# Nanobody designs against bacterial molybdopterin-guanine dinucleotide biosynthesis protein A

Target sequence: MSHKICRVVSFEKVAPFTLRVRFDDDTVQVIDFRTVLAGELYGPLQDASLFDQVRIDPEVHTLVWPNGADFDPAILHDWPESGEALKGLAKNWTSPHPETQRASR

Starting nanobody: EVQLVESGGGLVQPGGSLTLSCAASGSTFSDYTMAWYRQAPGKKRELVAGIVPNDYAYYMDSVKGRFTISRDNAKNSVYLQMNSLRAEDTAVYYCAAIDVTGGDRELYWGQGTLVTVSS

All binding outcomes here are computed from predicted structures, and nothing is measured.

## Y56L/I98L

What does Y56L/I98L do to binding? Predicted binding falls below that of the starting design, which remains the running best. The binder's Y56, in CDR2, hydrogen-bonds to target D47 and rests against S49 and L50, while I98, in CDR3, contacts target N67. Leucine cannot make the tyrosine's hydrogen bond, a plausible cost, but the variant has no reliable pose and neither mutation is isolated.

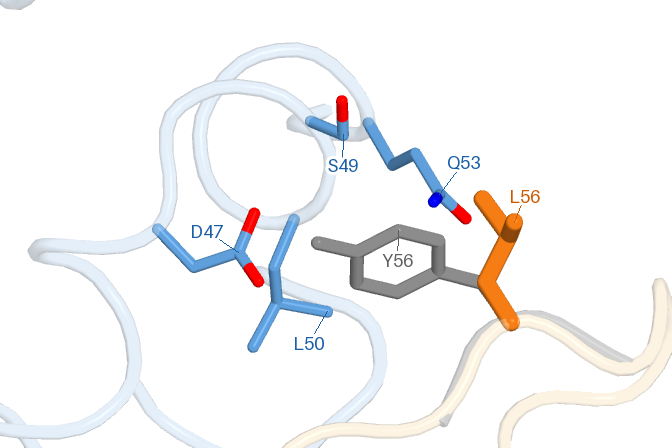
Y56L on the earlier pose, with the old side chain gray, the new one orange, and target D47, S49, L50 and Q53 blue. These views use one predicted model apiece and draw its polar contacts as dashes; only those that persist from model to model count as bonds in the text.

## G102P/D104T

Would you expect G102P/D104T to loosen the binder's hold? No, the predicted hold tightens, and this becomes the running best. In CDR3, G102 only grazes target E59, whereas P102 nestles against target P58 and E59, and the neighbouring G103 gains a backbone hydrogen bond to target D57. D104 brushes the target's R105, while T104 has no lasting partner. Proline may steady the loop, though the mutations share the credit.

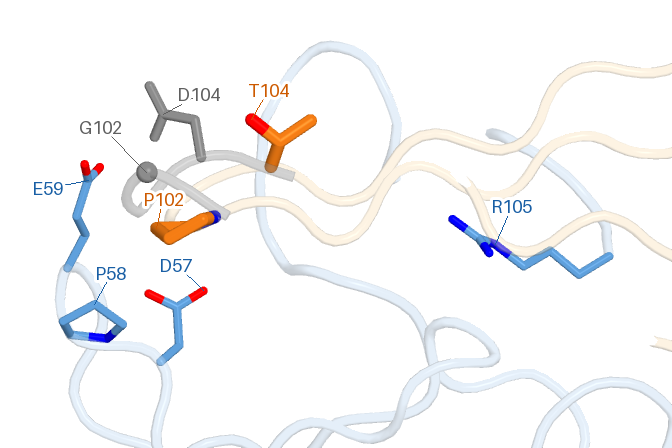
G102P/D104T with target D57, P58, E59 and R105.

## V52Y

True or false: V52Y would boost affinity? False; predicted affinity drops sharply. V52, in CDR2, sits against P66 in a target loop. With tyrosine there, no dependable pose emerges, suggesting that the space suits a compact side chain better than an aromatic ring.

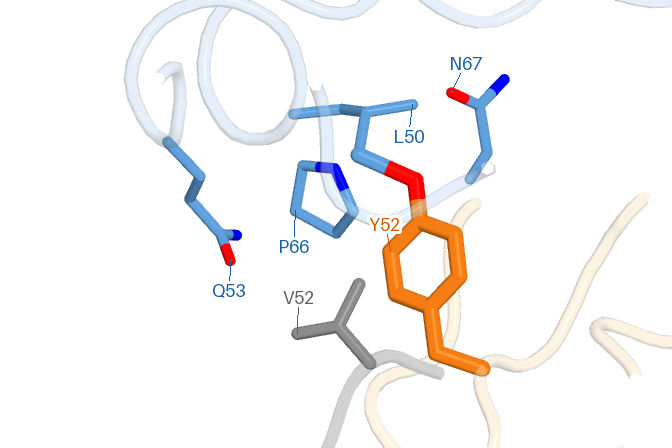
V52Y with target L50, Q53, P66 and N67.

## N54G/G103I

How does N54G/G103I affect binding? Predicted binding is greatly reduced, and the pose is uncertain. In the running best, N54 of CDR2 hydrogen-bonds to Q53 on a target helix, and the backbone of G103 in CDR3 bonds to target D57. Glycine removes the amide side chain, and isoleucine may strain the loop, so either could be responsible.

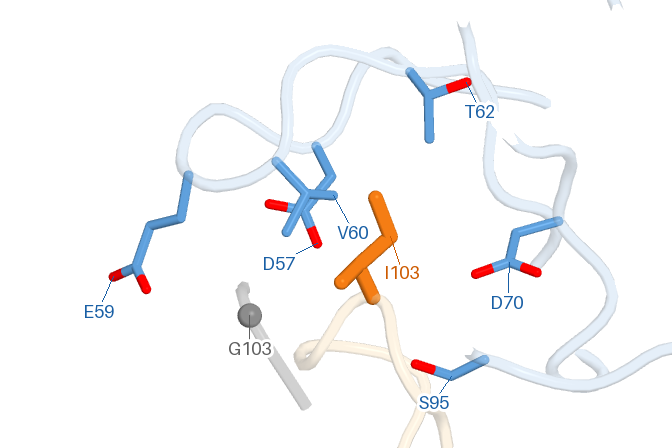
G103I on the earlier pose, with target D57, E59, V60 and D70.

## V52L/P102Y

Is V52L/P102Y likely to loosen the hold? Yes, the modelled hold loosens severely, with no convincing pose. Both mutations enlarge residues that lie against target prolines: V52 of CDR2 meets P66, and P102 of CDR3 meets P58 as well as E59. Crowding or the loss of proline's rigidity could be the cause.

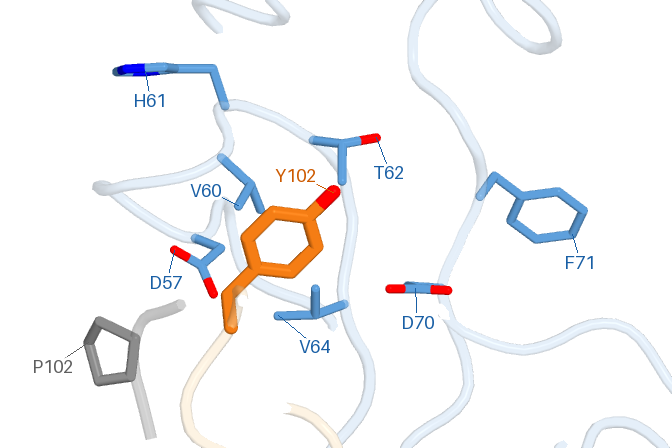
P102Y on the earlier pose, with target D57, V60, H61 and D70.

## T101S/E106H

True or false: T101S/E106H would raise affinity? True, predicted affinity goes up, and both CDR3 mutations join G102P/D104T in the running best. T101 skims target R55 and D57, and S101 skims only D57. E106 has no stable target contact, and H106 just reaches target A103. Such faint contacts do not explain the gain.

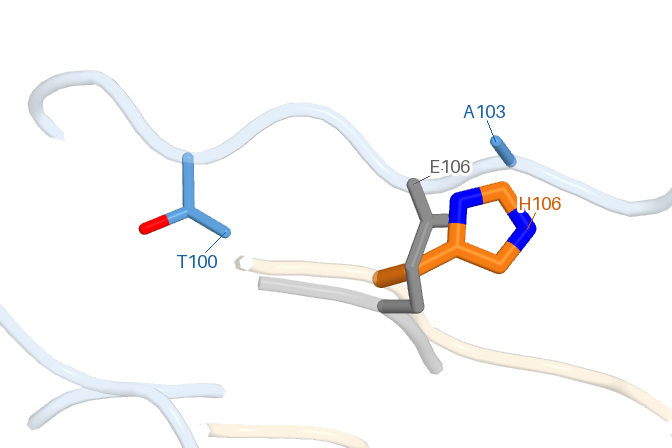
E106H with target T100 and A103.

## V52L/D55G

What is the consequence of V52L/D55G for binding? Computed binding is much weaker. In CDR2, L52 keeps valine's contact with target P66 and also reaches L50. However, binder Y56 loses its own contact with L50, and binder N54 loses its hydrogen bond to target Q53. The longer leucine may displace these neighbours. Position 55 has no steady contact before or after, but glycine there could also slacken the loop.

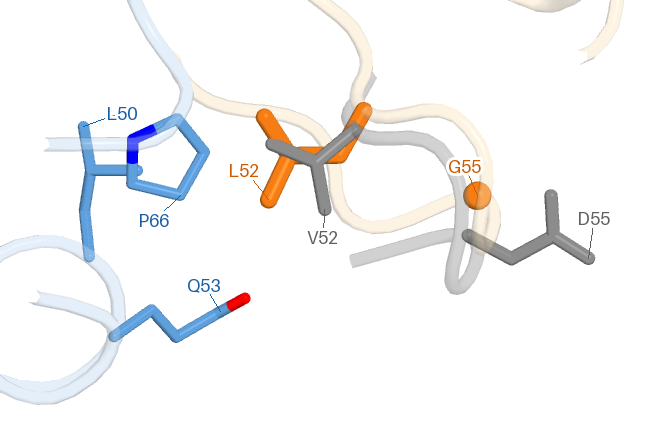
V52L/D55G with target L50, Q53 and P66.

## V52N/L107F

Would V52N/L107F weaken the binder's grip? Yes, the predicted grip is far weaker, and the binder cannot be placed reliably. Asparagine puts a polar amide where V52 of CDR2 meets the nonpolar ring of target P66, probably a poor match. Phenylalanine adds bulk in CDR3, where L107 only brushes target A103, and may contribute too.

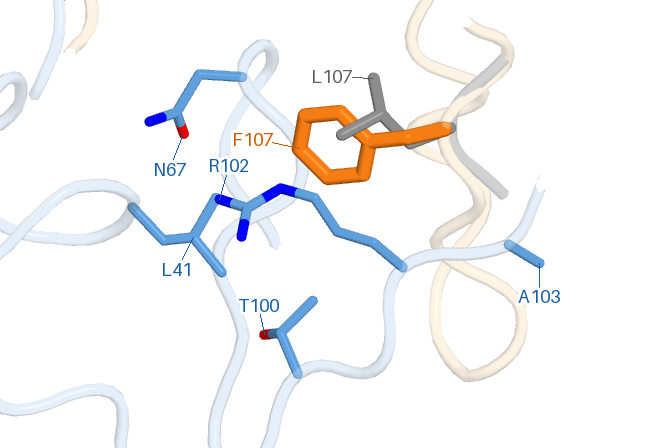
L107F on the earlier pose, with target L41, N67, R102 and A103.

## P102N

True or false: P102N would improve affinity? False; predicted affinity goes down. The CDR3 proline's packing against target P58 and E59 dwindles to a light touch on E59, and the pose shifts. Binder V100 and G103 lose their backbone hydrogen bonds to target R55 and D57. Binder R105 loses its salt bridge to D57, and its new contacts with target L41, N67 and G68 apparently fail to compensate. This suggests that proline holds the loop in register.

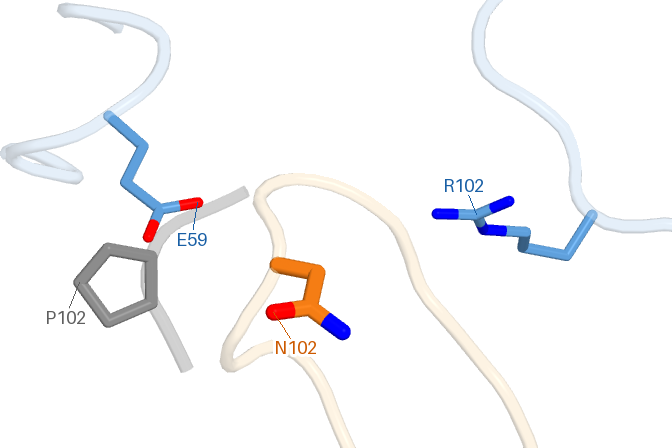
P102N with target E59 and R102, the old binder laid onto the new pose.

## Y56K

How does binding respond to Y56K? It is predicted to fall steeply, and no clear pose remains. Lysine might seem a good partner for acidic target D47, but this CDR2 tyrosine both hydrogen-bonds to D47 and covers S49 and L50 on the target helix. A flexible, charged chain probably cannot do both jobs.

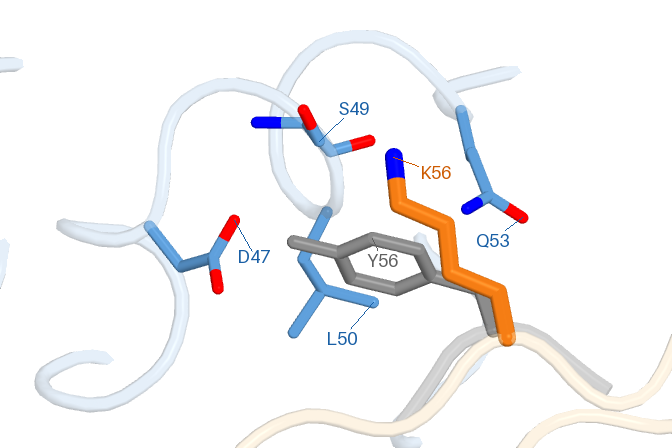
Y56K on the earlier pose, with target D47, S49, L50 and Q53.

## G103K/R105M

Should G103K/R105M loosen the hold? Yes, the predicted hold loosens greatly, leaving the pose unresolved. In CDR3, R105 forms salt bridges with target D57 and D70 and leans on V64. Methionine keeps a long chain but lacks the charge for those bridges, while lysine at 103 may disturb the backbone bond to target D57.

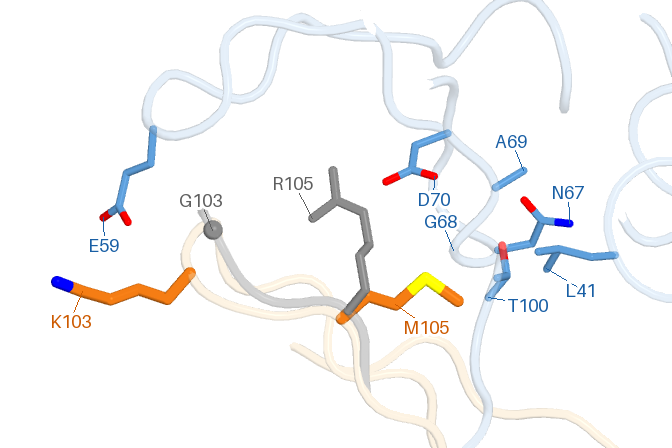
G103K/R105M on the earlier pose, with target E59, N67, G68 and D70.

## Y58N/R105Y

True or false: Y58N/R105Y would strengthen binding? False; computed affinity plunges, with no trustworthy pose. Y58, in CDR2, lies against target P44 and L50, a nonpolar patch that small, polar asparagine is unlikely to cover. In CDR3, tyrosine cannot replace the salt bridges from R105 to target D57 and D70. Either loss could matter.

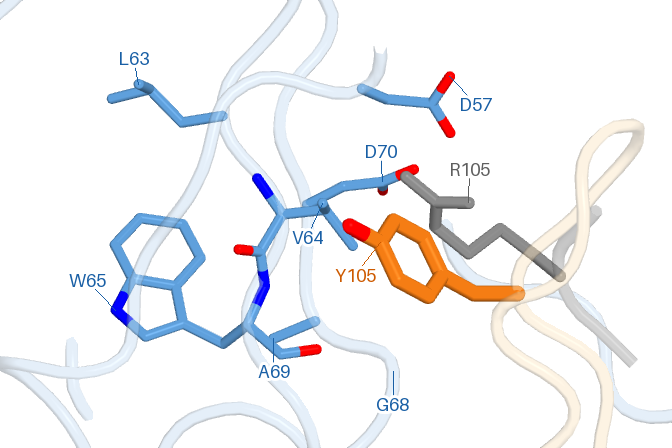
R105Y on the earlier pose, with target D57, V64, G68 and D70.

## Y58R/I98R

What happens to binding with Y58R/I98R? Predicted binding is far poorer, and the binder's placement is uncertain. Y58 of CDR2 covers target P44 and L50, and I98 of CDR3 touches target N67. None of these partners is charged, so the long, positive arginines may be hard to accommodate.

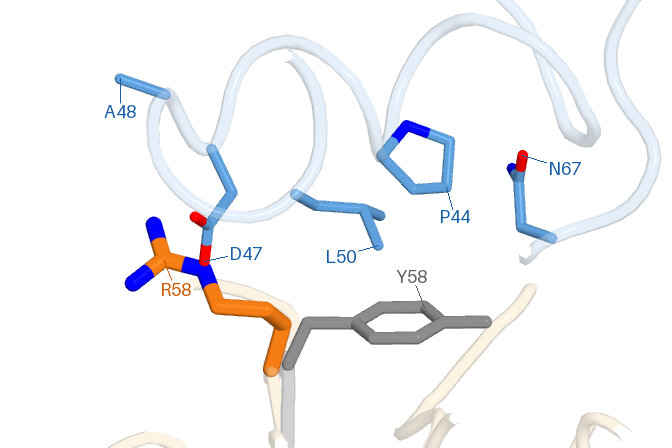
Y58R on the earlier pose, with target P44, D47, L50 and N67.

## R105G

Would you expect R105G to loosen the hold? Yes, the modelled hold loosens drastically, and no pose is reliable. Glycine removes the CDR3 side chain that bridges target D57 and D70 and rests on V64. As a lone mutation, it shows that this arginine matters in its own right, probably through its charge and reach.

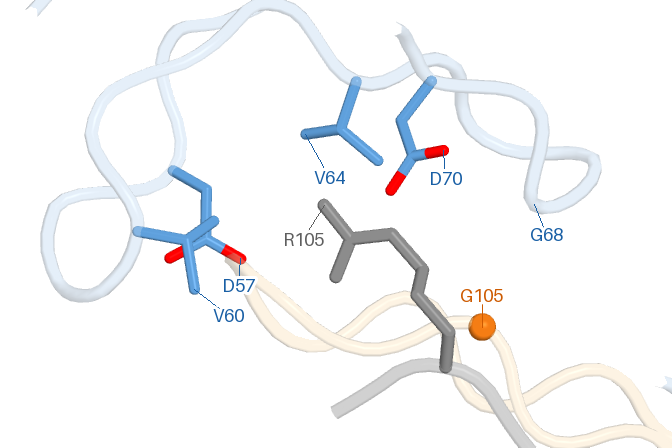
R105G on the earlier pose, with target D57, V64, G68 and D70.

## N54Q/V100F

True or false: N54Q/V100F would boost affinity? False; predicted affinity is much lower, with no settled pose. Glutamine may be too long to preserve the hydrogen bond from N54 of CDR2 to target Q53. In CDR3, V100 touches target P66 and bonds through its backbone to target R55, and phenylalanine's bulk could push that backbone away.

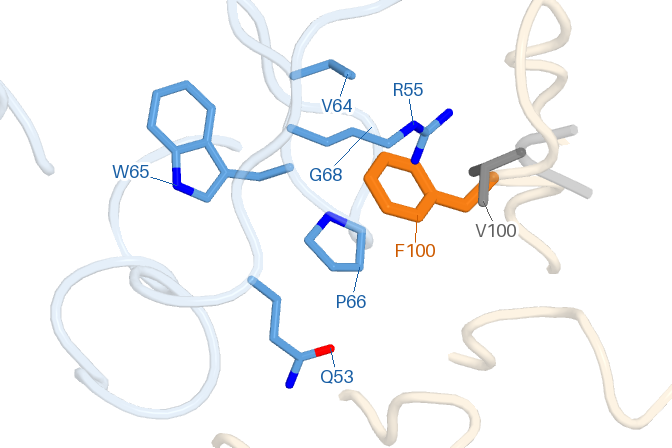
V100F with target Q53, R55, V64 and P66.

## L107R

What does L107R mean for binding? Predicted binding is enhanced, and the mutation joins the running best. L107, in CDR3, makes only glancing contact with target A103, whereas R107 forms a salt bridge with E40 in a target loop. This added charge pair is the likely source of the gain.

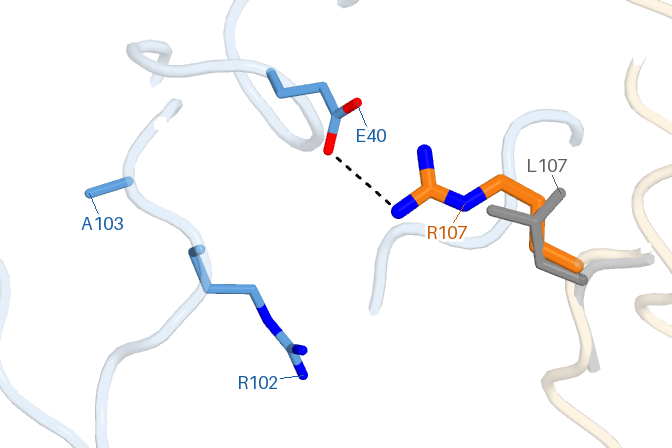
L107R with target E40, R102 and A103.

## V52L/V100L

Would V52L/V100L slacken the binder's grip? Yes, the predicted grip slackens greatly, and the pose becomes unreliable. V52 of CDR2 rests on target P66, and the backbone of V100 in CDR3 bonds to target R55. Leucine is also nonpolar but is longer and branches differently, so shape is the likely problem at one or both sites.

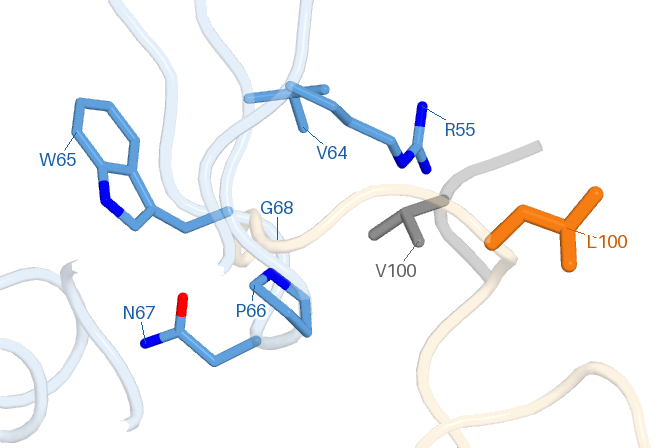
V100L on the earlier pose, with target R55, V64, W65 and P66.

## T101S/G102P/D104T/E106H/L107R

The best design overall carries these five CDR3 mutations and is predicted to bind far better than the start, with a confidently modelled interface.

Its sequence: EVQLVESGGGLVQPGGSLTLSCAASGSTFSDYTMAWYRQAPGKKRELVAGIVPNDYAYYMDSVKGRFTISRDNAKNSVYLQMNSLRAEDTAVYYCAAIDVSPGTRHRYWGQGTLVTVSS

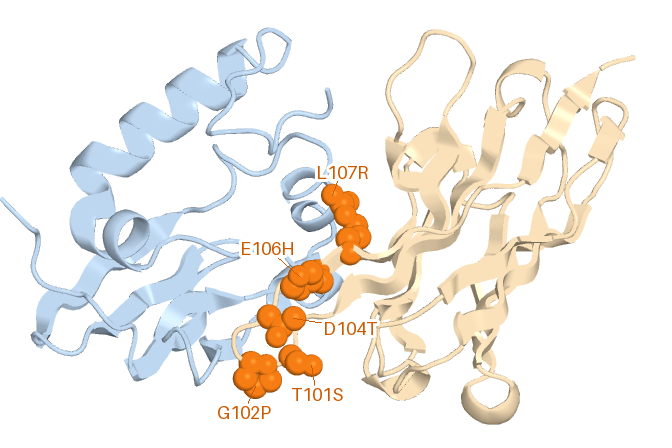
The final complex, with the target pale blue, the binder pale orange and the side chains that differ from the start as orange spheres.

## What this target wants from a binder

The predictions favor arginines facing the target's acidic loop residues: binder R105 for D57 and D70, and binder R107 for E40. They also favor proline at binder position 102, against target P58 and E59, with compact V100 and G103 offering backbone hydrogen bonds to target R55 and D57. Nonpolar I98 contacts target N67. S101, T104 and H106 are retained, though their individual value is unknown.

In CDR2, the preferred set is a small valine at 52 against target P66, an asparagine at 54 for target Q53, and tyrosines at 56 and 58 spanning target P44, D47, S49 and L50. Binder T33 in CDR1 hydrogen-bonds to the backbone of target P66, and framework Y37 and L47 meet target E40 and P44, but no design here varies them.

The predictions argue against enlarging binder V52, replacing the tyrosine at 56, swapping P102 for a more flexible residue or giving up R105. Extra bulk at binder positions 100 and 103, and charge at 58 and 98, also look unfavorable, although that evidence comes only from paired mutations.